# Mutating a nanobody against a ComE-like DNA-binding protein

The target is the DNA uptake protein ComE-like DNA-binding protein from Halomonas.

Target sequence: MASQARDCIDLNSASVERLDELPHVGPARAEDIVRGRPWASPDELTRIGGIGSGRFEDIQESGLLCR

Starting nanobody, numbered sequentially rather than by an antibody scheme: QVQLQESGGGLVQPGGSLRLSCIASGRTSSIDLVGWFRQVPGKERTFVSGIKWDDGSTYYVNSVKGRFTISRDRAKNTVYLQMNSLKPEDTAVYYCAARDGEELDGYWGQGTQVTVSS

Computed backbone of the complex, before any changes:
């Protein structure tokens, strides 16, 4: 069953649990996202260790992030 | 290690303007992004606008594009948010935030209230 909560994932406000739903983002990277707030745009995620341009594109193509 | 002090909030009529200021002090040499967030009671803080410290690139949430302008004065370690054509929906507490790129640590100011009401 598809999720009925169609909220996008906001890098600046989402819980670690929501962030963990992003491709290539497990608990450790989700915590890095929280620690590194604020984020001006999603492409800044490449500052996080293990998220290079390829993994960032996967995250962006997932369509899960708020614009 | 970094302290942020906001100012410039207030009460304004719809269509009016305000300019927010955020002065950064302390160990600011590694700050790479400064931005503004806003929060309505009972809701999460949401991104409004940001500016990259090194190259001056600016970022805006769609709802404020064309109405808000972020700028910086590097000599004064100050970031400004010029808010024009204000709407009741812009009513919130506005927080200045800074990111330390070296540590991935965020710093936040105390907030300044902006109220847009007729």
């Amino acid at each position: 069953m598809a999720s009925q909560a169609r909220d996008c994932i906001d890098l600046n406000s989402a819980s670690v649990e929501r962030l963990d739903e992003l491709p290539h983002v497990g608990p450790a990277r989700a915590e890095d996202i929280v620690r590194g707030r604020p984020w001006a745009s999603p492409d800044e995620l490449t500052r996080i260790g293990g998220i290079g341009s390829g993994r960032f594109e996967d995250i962006q193509e997932s369509g899960l992030l708020c614009r | 290690q970094v302290q942020l002090q906001e100012s410039g909030g207030g009460l304004v009529q719809p269509g009016g303007s305000l300019r927010l200021s955020c002065i950064a002090s302390g160990r600011t040499s590694s700050i790479d992004l400064v931005g503004w967030f806003r929060q309505v009671p009972g809701k999460e803080r949401t991104f409004v606008s940001g500016i990259k410290w090194d190259d001056g690139s600016t970022y805006y949430v769609n709802s404020v594009k064309g109405r808000f302008t972020i700028s910086r004065d590097r000599a004064k370690n100050t970031v400004y948010l010029q808010m024009n054509s204000l709407k009741p929906e812009d009513t919130a507490v506005y927080y200045c935030a800074a990111r330390d790129g070296e540590e991935l640590d965020g710093y936040w100011g105390q907030g300044t209230q902006v109220t847009v009401s007729s």

All structures and binding outcomes here are predictions from computer models of the complex, not measurements.

## Candidate 1

Problem: Summarise the predicted binding consequence of glycine in place of the binder's Leu33.

Solution: Reduced binding is predicted. In CDR1, Leu33 rests against the target's Pro38, Trp39 and Ala40. With glycine, no reliable complex emerges, plausibly because this nonpolar patch loses its cover.

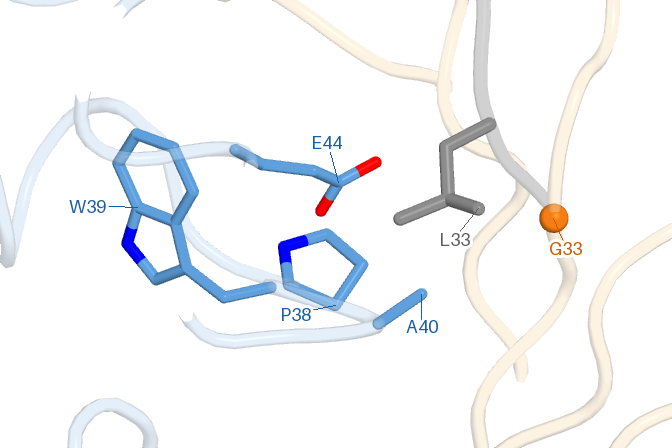
Glycine in place of Leu33, with the old side chain gray, the new residue orange, and target Pro38, Trp39, Ala40 and Glu44 blue. In every panel, a dashed line is a polar contact in that particular model; the text counts only contacts that most of the models share.

## Candidate 2

Problem: Would tyrosine in place of the binder's Gly101 tighten or loosen the modelled grip?

Solution: It loosens the modelled grip. Gly101, in CDR3, only grazes target Arg47. The variant cannot be placed with confidence, so the cause is unclear, though the loop may need glycine's flexibility or small size.

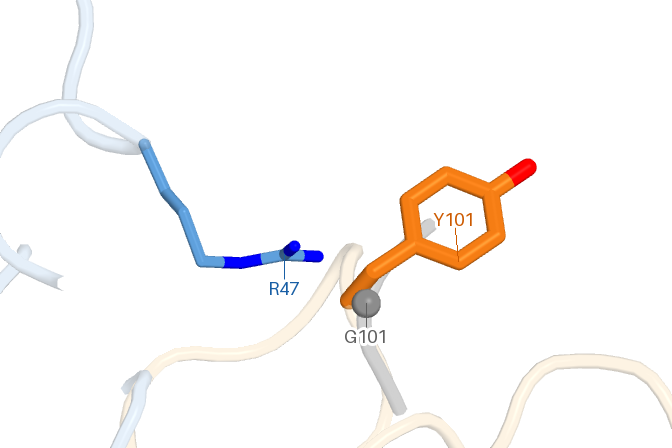
Tyrosine in place of Gly101, overlaid on the earlier design's pose beside target Arg47.

## Candidate 3

Problem: With arginine in place of the binder's Leu104, would you expect stronger or weaker binding?

Solution: Weaker, by prediction. This CDR3 leucine lies against target Gly36, while the arginine variant finds no dependable pose. A positive charge may be unwelcome so near the target's Arg47.

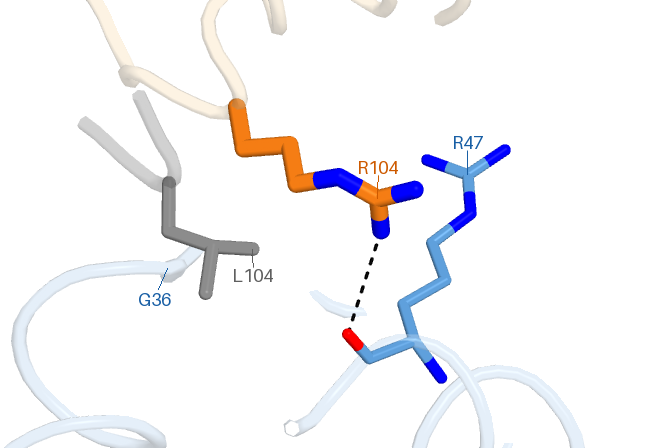
Arginine in place of Leu104, with target Gly36 and Arg47.

## Candidate 4

Problem: Is the binder predicted to hold on more tightly with valine in place of its Leu33?

Solution: Seemingly yes, and the predicted gain is large. Leucine reaches target Pro38, Trp39 and Ala40, whereas the shorter valine keeps only Pro38.

Other contacts shift too. Binder Thr46 now packs against target Ser13, replacing binder Glu44 there, and the backbone of binder Phe47 hydrogen-bonds to that serine. Binder Lys52 trades its salt bridge with target Glu44 for contact with Ala40, and binder Leu104 leaves target Gly36. A compact nonpolar side chain may let the whole nanobody settle more favorably. This candidate becomes the running best.

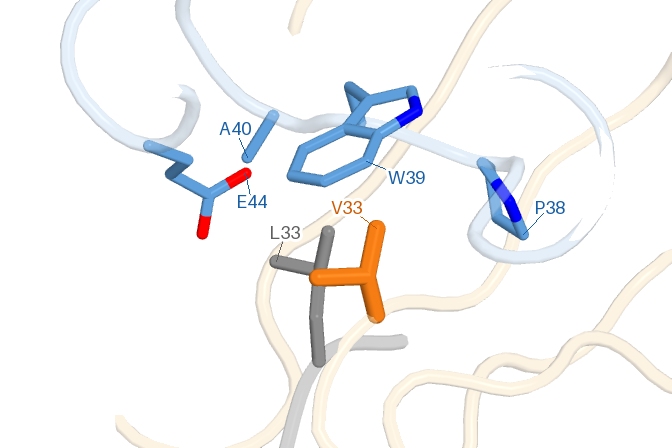
Valine in place of Leu33, with target Pro38, Trp39, Ala40 and Glu44.

## Candidate 5

Problem: Rank lysine in place of the binder's Arg99 against the running best: which is predicted to bind more strongly?

Solution: The running best, by a wide computed margin. Arg99, in CDR3, leans on target Pro38 and forms a salt bridge with target Glu44, despite the like charge of nearby Arg47. Lysine keeps the charge but yields no convincing complex, suggesting that arginine's reach or flat guanidinium group matters.

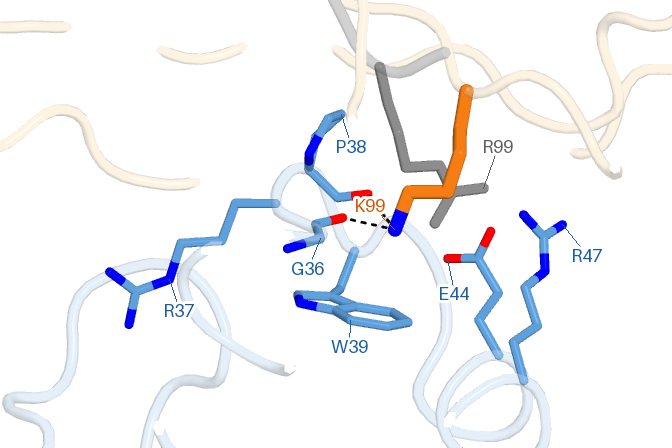
Lysine in place of Arg99, with target residues including Pro38, Glu44 and Arg47.

## Candidate 6

Problem: Sum up the expected effect on binding of serine in place of the binder's Leu104.

Solution: Greatly reduced binding is expected. In the running best, Leu104 sits against target Trp39 and Arg47. The serine variant has no trustworthy pose, perhaps because a small polar group cannot replace leucine's hydrophobic surface.

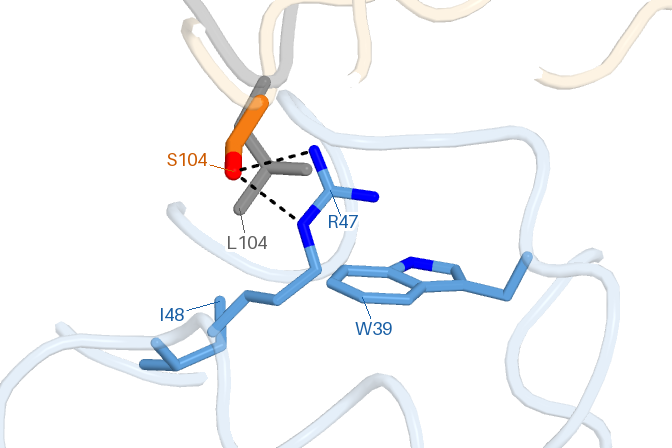
Serine in place of Leu104, with target Trp39, Arg47 and Ile48.

## Candidate 7

Problem: Would alanine in place of the binder's Arg99 tighten or loosen the predicted grip?

Solution: The predicted grip loosens sharply, and the binder's placement becomes uncertain. Alanine cannot form the salt bridge to target Glu44 and offers Pro38 little surface. Taken with lysine's result, this suggests the site needs both arginine's charge and its shape.

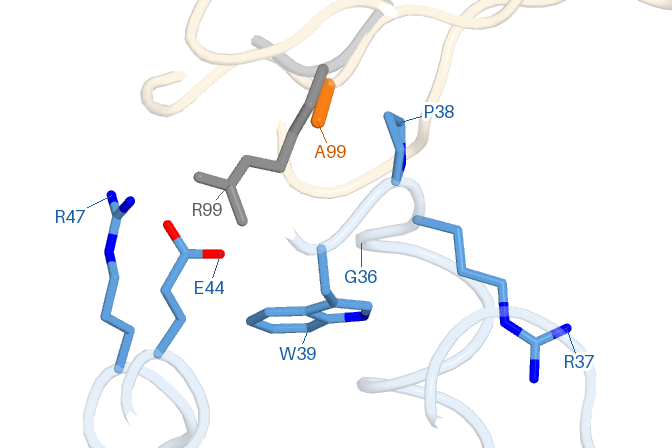
Alanine in place of Arg99, overlaid on the earlier pose near target Pro38, Glu44 and Arg47.

## Candidate 8

Problem: With asparagine in place of the binder's Leu104, would you call the modelled binding stronger or weaker?

Solution: Much weaker in the model. Leucine's packing against target Trp39 and Arg47 gives way to an unresolved complex. Asparagine is close to leucine in size but polar, so hydrophobic character probably counts here.

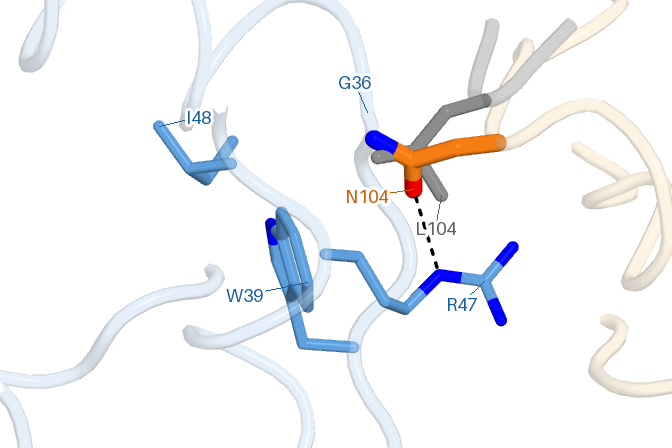
Asparagine in place of Leu104, with target Gly36, Trp39, Arg47 and Ile48.

## Candidate 9

Problem: Does glycine in place of the binder's Lys52 give a tighter predicted hold?

Solution: Seemingly not; the predicted hold loosens. Lys52, in CDR2, touches target Ala40, while glycine makes no consistent contact. The lysine thus appears useful even without its original salt bridge, although glycine could also make the loop too flexible.

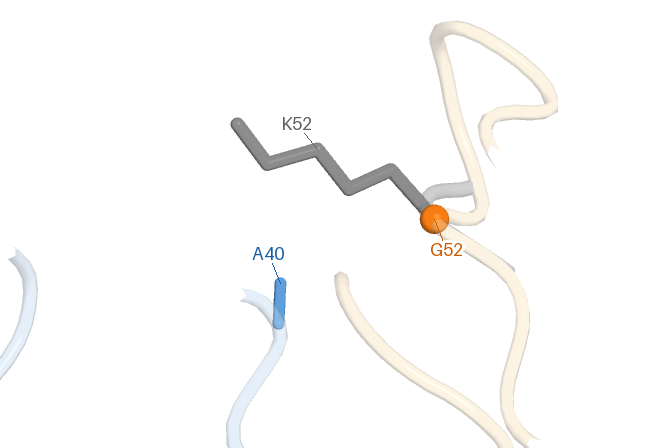
Glycine in place of Lys52, with target Ala40.

## Candidate 10

Problem: Which should bind more strongly in the model, the running best or a variant with isoleucine in place of its Ala97?

Solution: The running best is predicted to be far stronger. At the base of CDR3, Ala97 just brushes target Pro38. Isoleucine packs against that proline, and binder Arg99 gains a hydrogen bond to the proline's backbone. These added contacts do not explain the loss; crowding within the binder is one possibility.

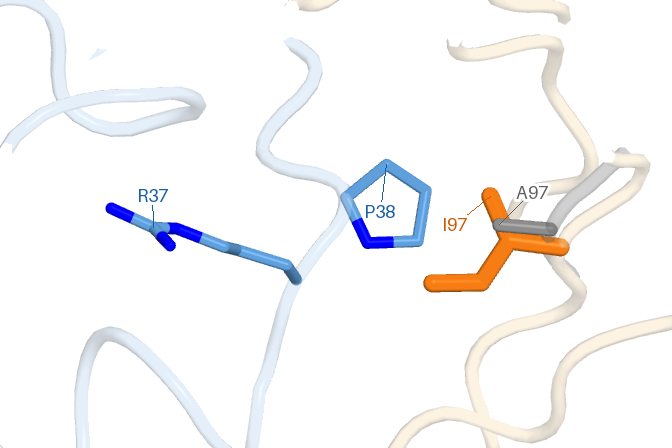
Isoleucine in place of Ala97, with target Arg37 and Pro38.

## Candidate 11

Problem: Summarise the computed binding consequence of glutamine in place of the binder's Asp105.

Solution: Enhanced binding is predicted. This CDR3 aspartate both packs against target Arg35 and forms a salt bridge with it, while glutamine keeps only the packing. The contacts alone do not account for the gain, but a neutral amide may cost less to withdraw from water. Gln105 joins Val33 in the running best.

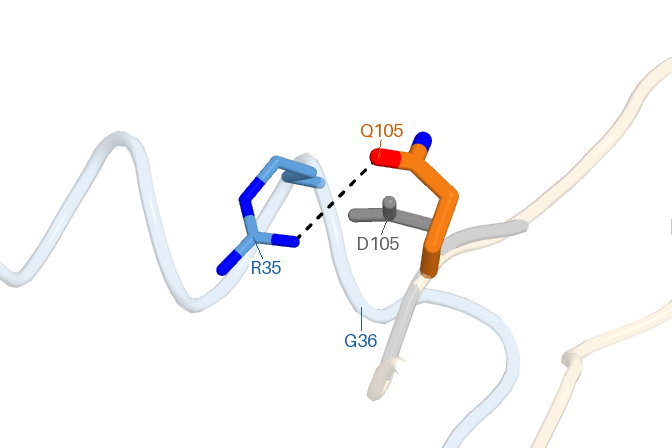
Glutamine in place of Asp105, with target Arg35 and Gly36.

## Candidate 12

Problem: Would glutamine in place of the binder's Leu104 tighten or loosen the expected grip?

Solution: It loosens the expected grip greatly. Glutamine still meets target Arg47 but loses Trp39. Elsewhere, binder Val33 gains target Ala40, binder Arg99 hydrogen-bonds to the backbone of target Pro38, and binder Glu44 no longer sits near the like-charged target Glu17. These changes fail to compensate, which points to the value of nonpolar packing against Trp39.

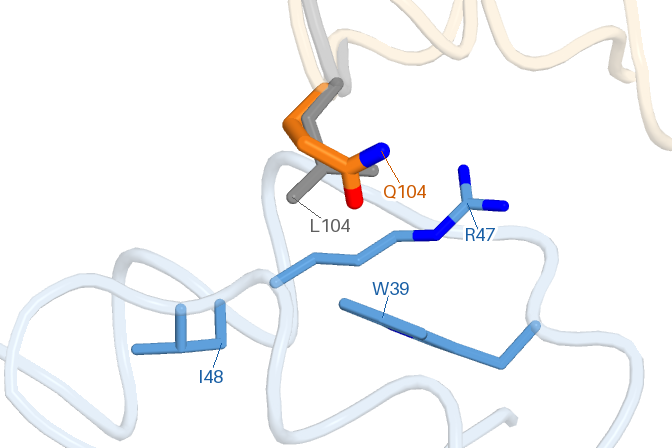
Glutamine in place of Leu104, with target Trp39, Arg47 and Ile48.

## Candidate 13

Problem: With glycine in place of the binder's Tyr59, would you predict stronger or weaker binding?

Solution: Neither; predicted binding is comparable to before. Tyr59, in CDR2, rests on target Ala40, and glycine keeps no lasting contact. Tyrosine apparently brings little net benefit here. The running best is unchanged.

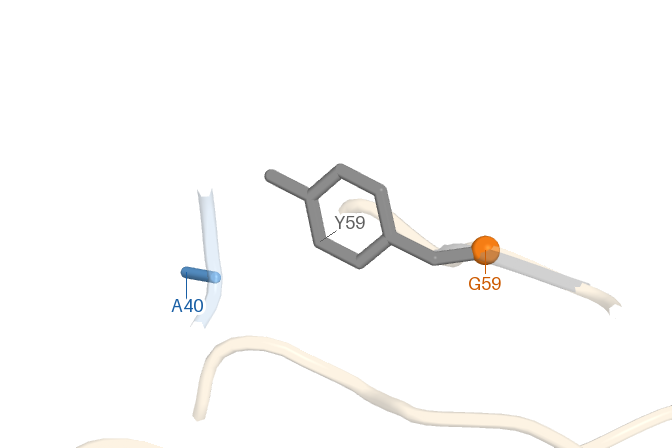
Glycine in place of Tyr59, with target Ala40.

## Candidate 14

Problem: Does the modelled binder hold on more tightly with alanine in place of its Val33?

Solution: Seemingly not; its modelled grip loosens. Valine presses against target Pro38, which alanine scarcely reaches. Binder Arg99 gains a hydrogen bond to that proline's backbone, while binder Glu44 parts from target Ser15 and Glu17. Alanine is probably too small to cover the proline.

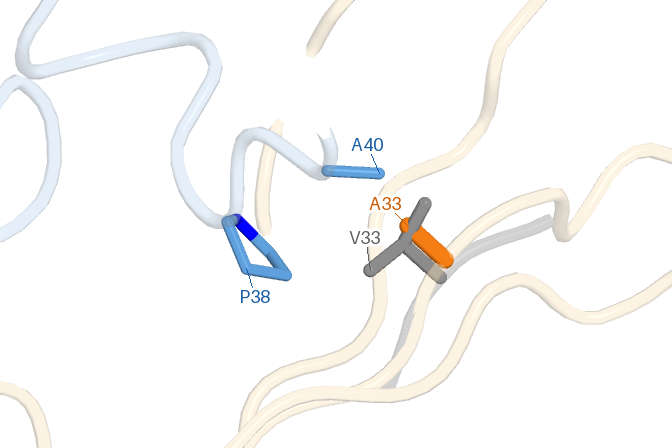
Alanine in place of Val33, with target Pro38 and Ala40.

## Candidate 15

Problem: Rank aspartate in place of the binder's Val33 against the running best: which has the stronger predicted binding?

Solution: The prediction heavily favors the running best. Valine gives target Pro38 a nonpolar partner, whereas the aspartate variant settles into no credible arrangement. Burying a charge against the proline ring is likely to be costly.

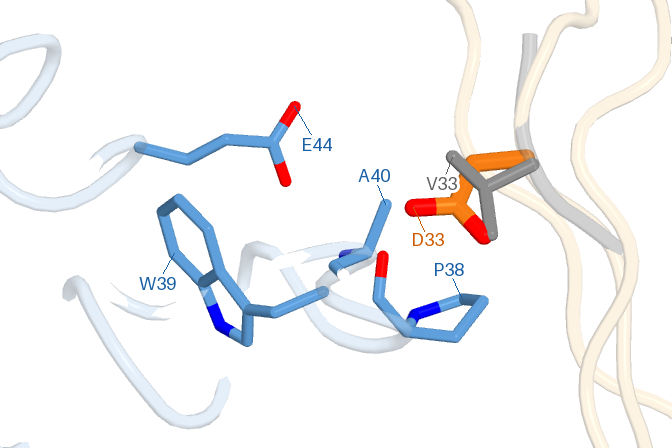
Aspartate in place of Val33, overlaid on the earlier pose with target Pro38, Trp39, Ala40 and Glu44.

## Candidate 16

Problem: Sum up the predicted effect on binding of tryptophan in place of the binder's Gly106.

Solution: Predicted binding falls steeply. Gly106, in CDR3, shares a backbone-to-backbone hydrogen bond with target Arg35. With tryptophan the complex cannot be modelled reliably, presumably because such a close approach leaves no room for a bulky ring.

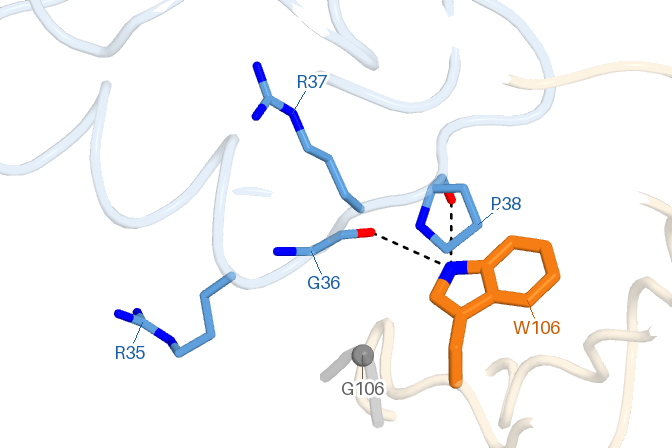
Tryptophan in place of Gly106, with target Arg35, Gly36, Arg37 and Pro38.

## Candidate 17

Problem: Would phenylalanine in place of the binder's Tyr59 tighten or loosen the computed grip?

Solution: It tightens the computed grip. Phenylalanine keeps the contact with target Ala40 and adds Trp39. Since glycine roughly matches tyrosine, the hydroxyl may carry a cost that cancels the ring's benefit. This mutation is kept.

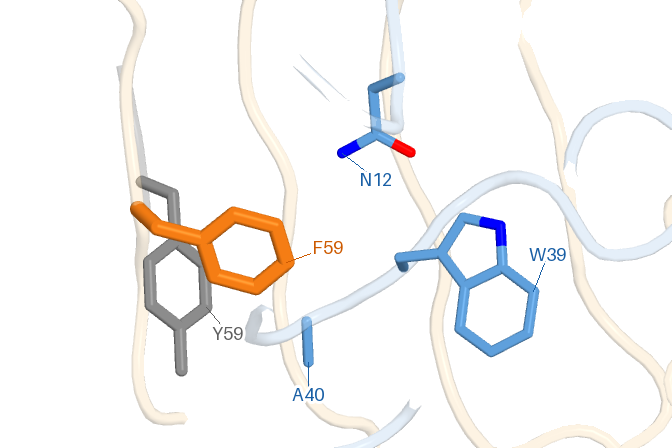
Phenylalanine in place of Tyr59, with target Asn12, Trp39 and Ala40.

## What this target wants from a binder

Candidate 17 is the best design overall, combining valine in place of Leu33, phenylalanine in place of Tyr59 and glutamine in place of Asp105. Its interface is modelled with confidence, and it is predicted to bind far better than the starting nanobody.

Final sequence: QVQLQESGGGLVQPGGSLRLSCIASGRTSSIDVVGWFRQVPGKERTFVSGIKWDDGSTFYVNSVKGRFTISRDRAKNTVYLQMNSLKPEDTAVYYCAARDGEELQGYWGQGTQVTVSS

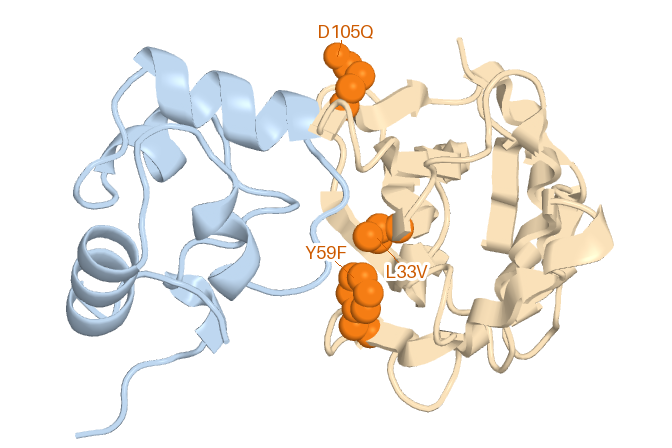
The final complex, with the target pale blue, the binder pale orange and the mutated side chains as orange spheres.

The predictions favor well-fitted nonpolar cover for the target's Pro38, Trp39 and Ala40 loop. On the binder, that means compact valine at 33, phenylalanine at 59 and leucine at 104, supported by Lys52 against target Ala40. Framework residues Phe37, Thr46 and Phe47 meet the target around Asn12 and Ser13, though no mutation tests them.

Among polar side chains, the predictions favor binder Arg99 paired with target Glu44, and neutral Gln105 beside target Arg35. They also favor keeping binder Ala97, Gly101 and Gly106 small; in the final model, the glycines' backbones hydrogen-bond to target Arg47 and Arg35, respectively.

They disfavor polar or charged residues at binder position 104, tiny or acidic ones at 33, glycine at 52, and even lysine at 99. An extra contact or salt bridge does not by itself improve predicted binding.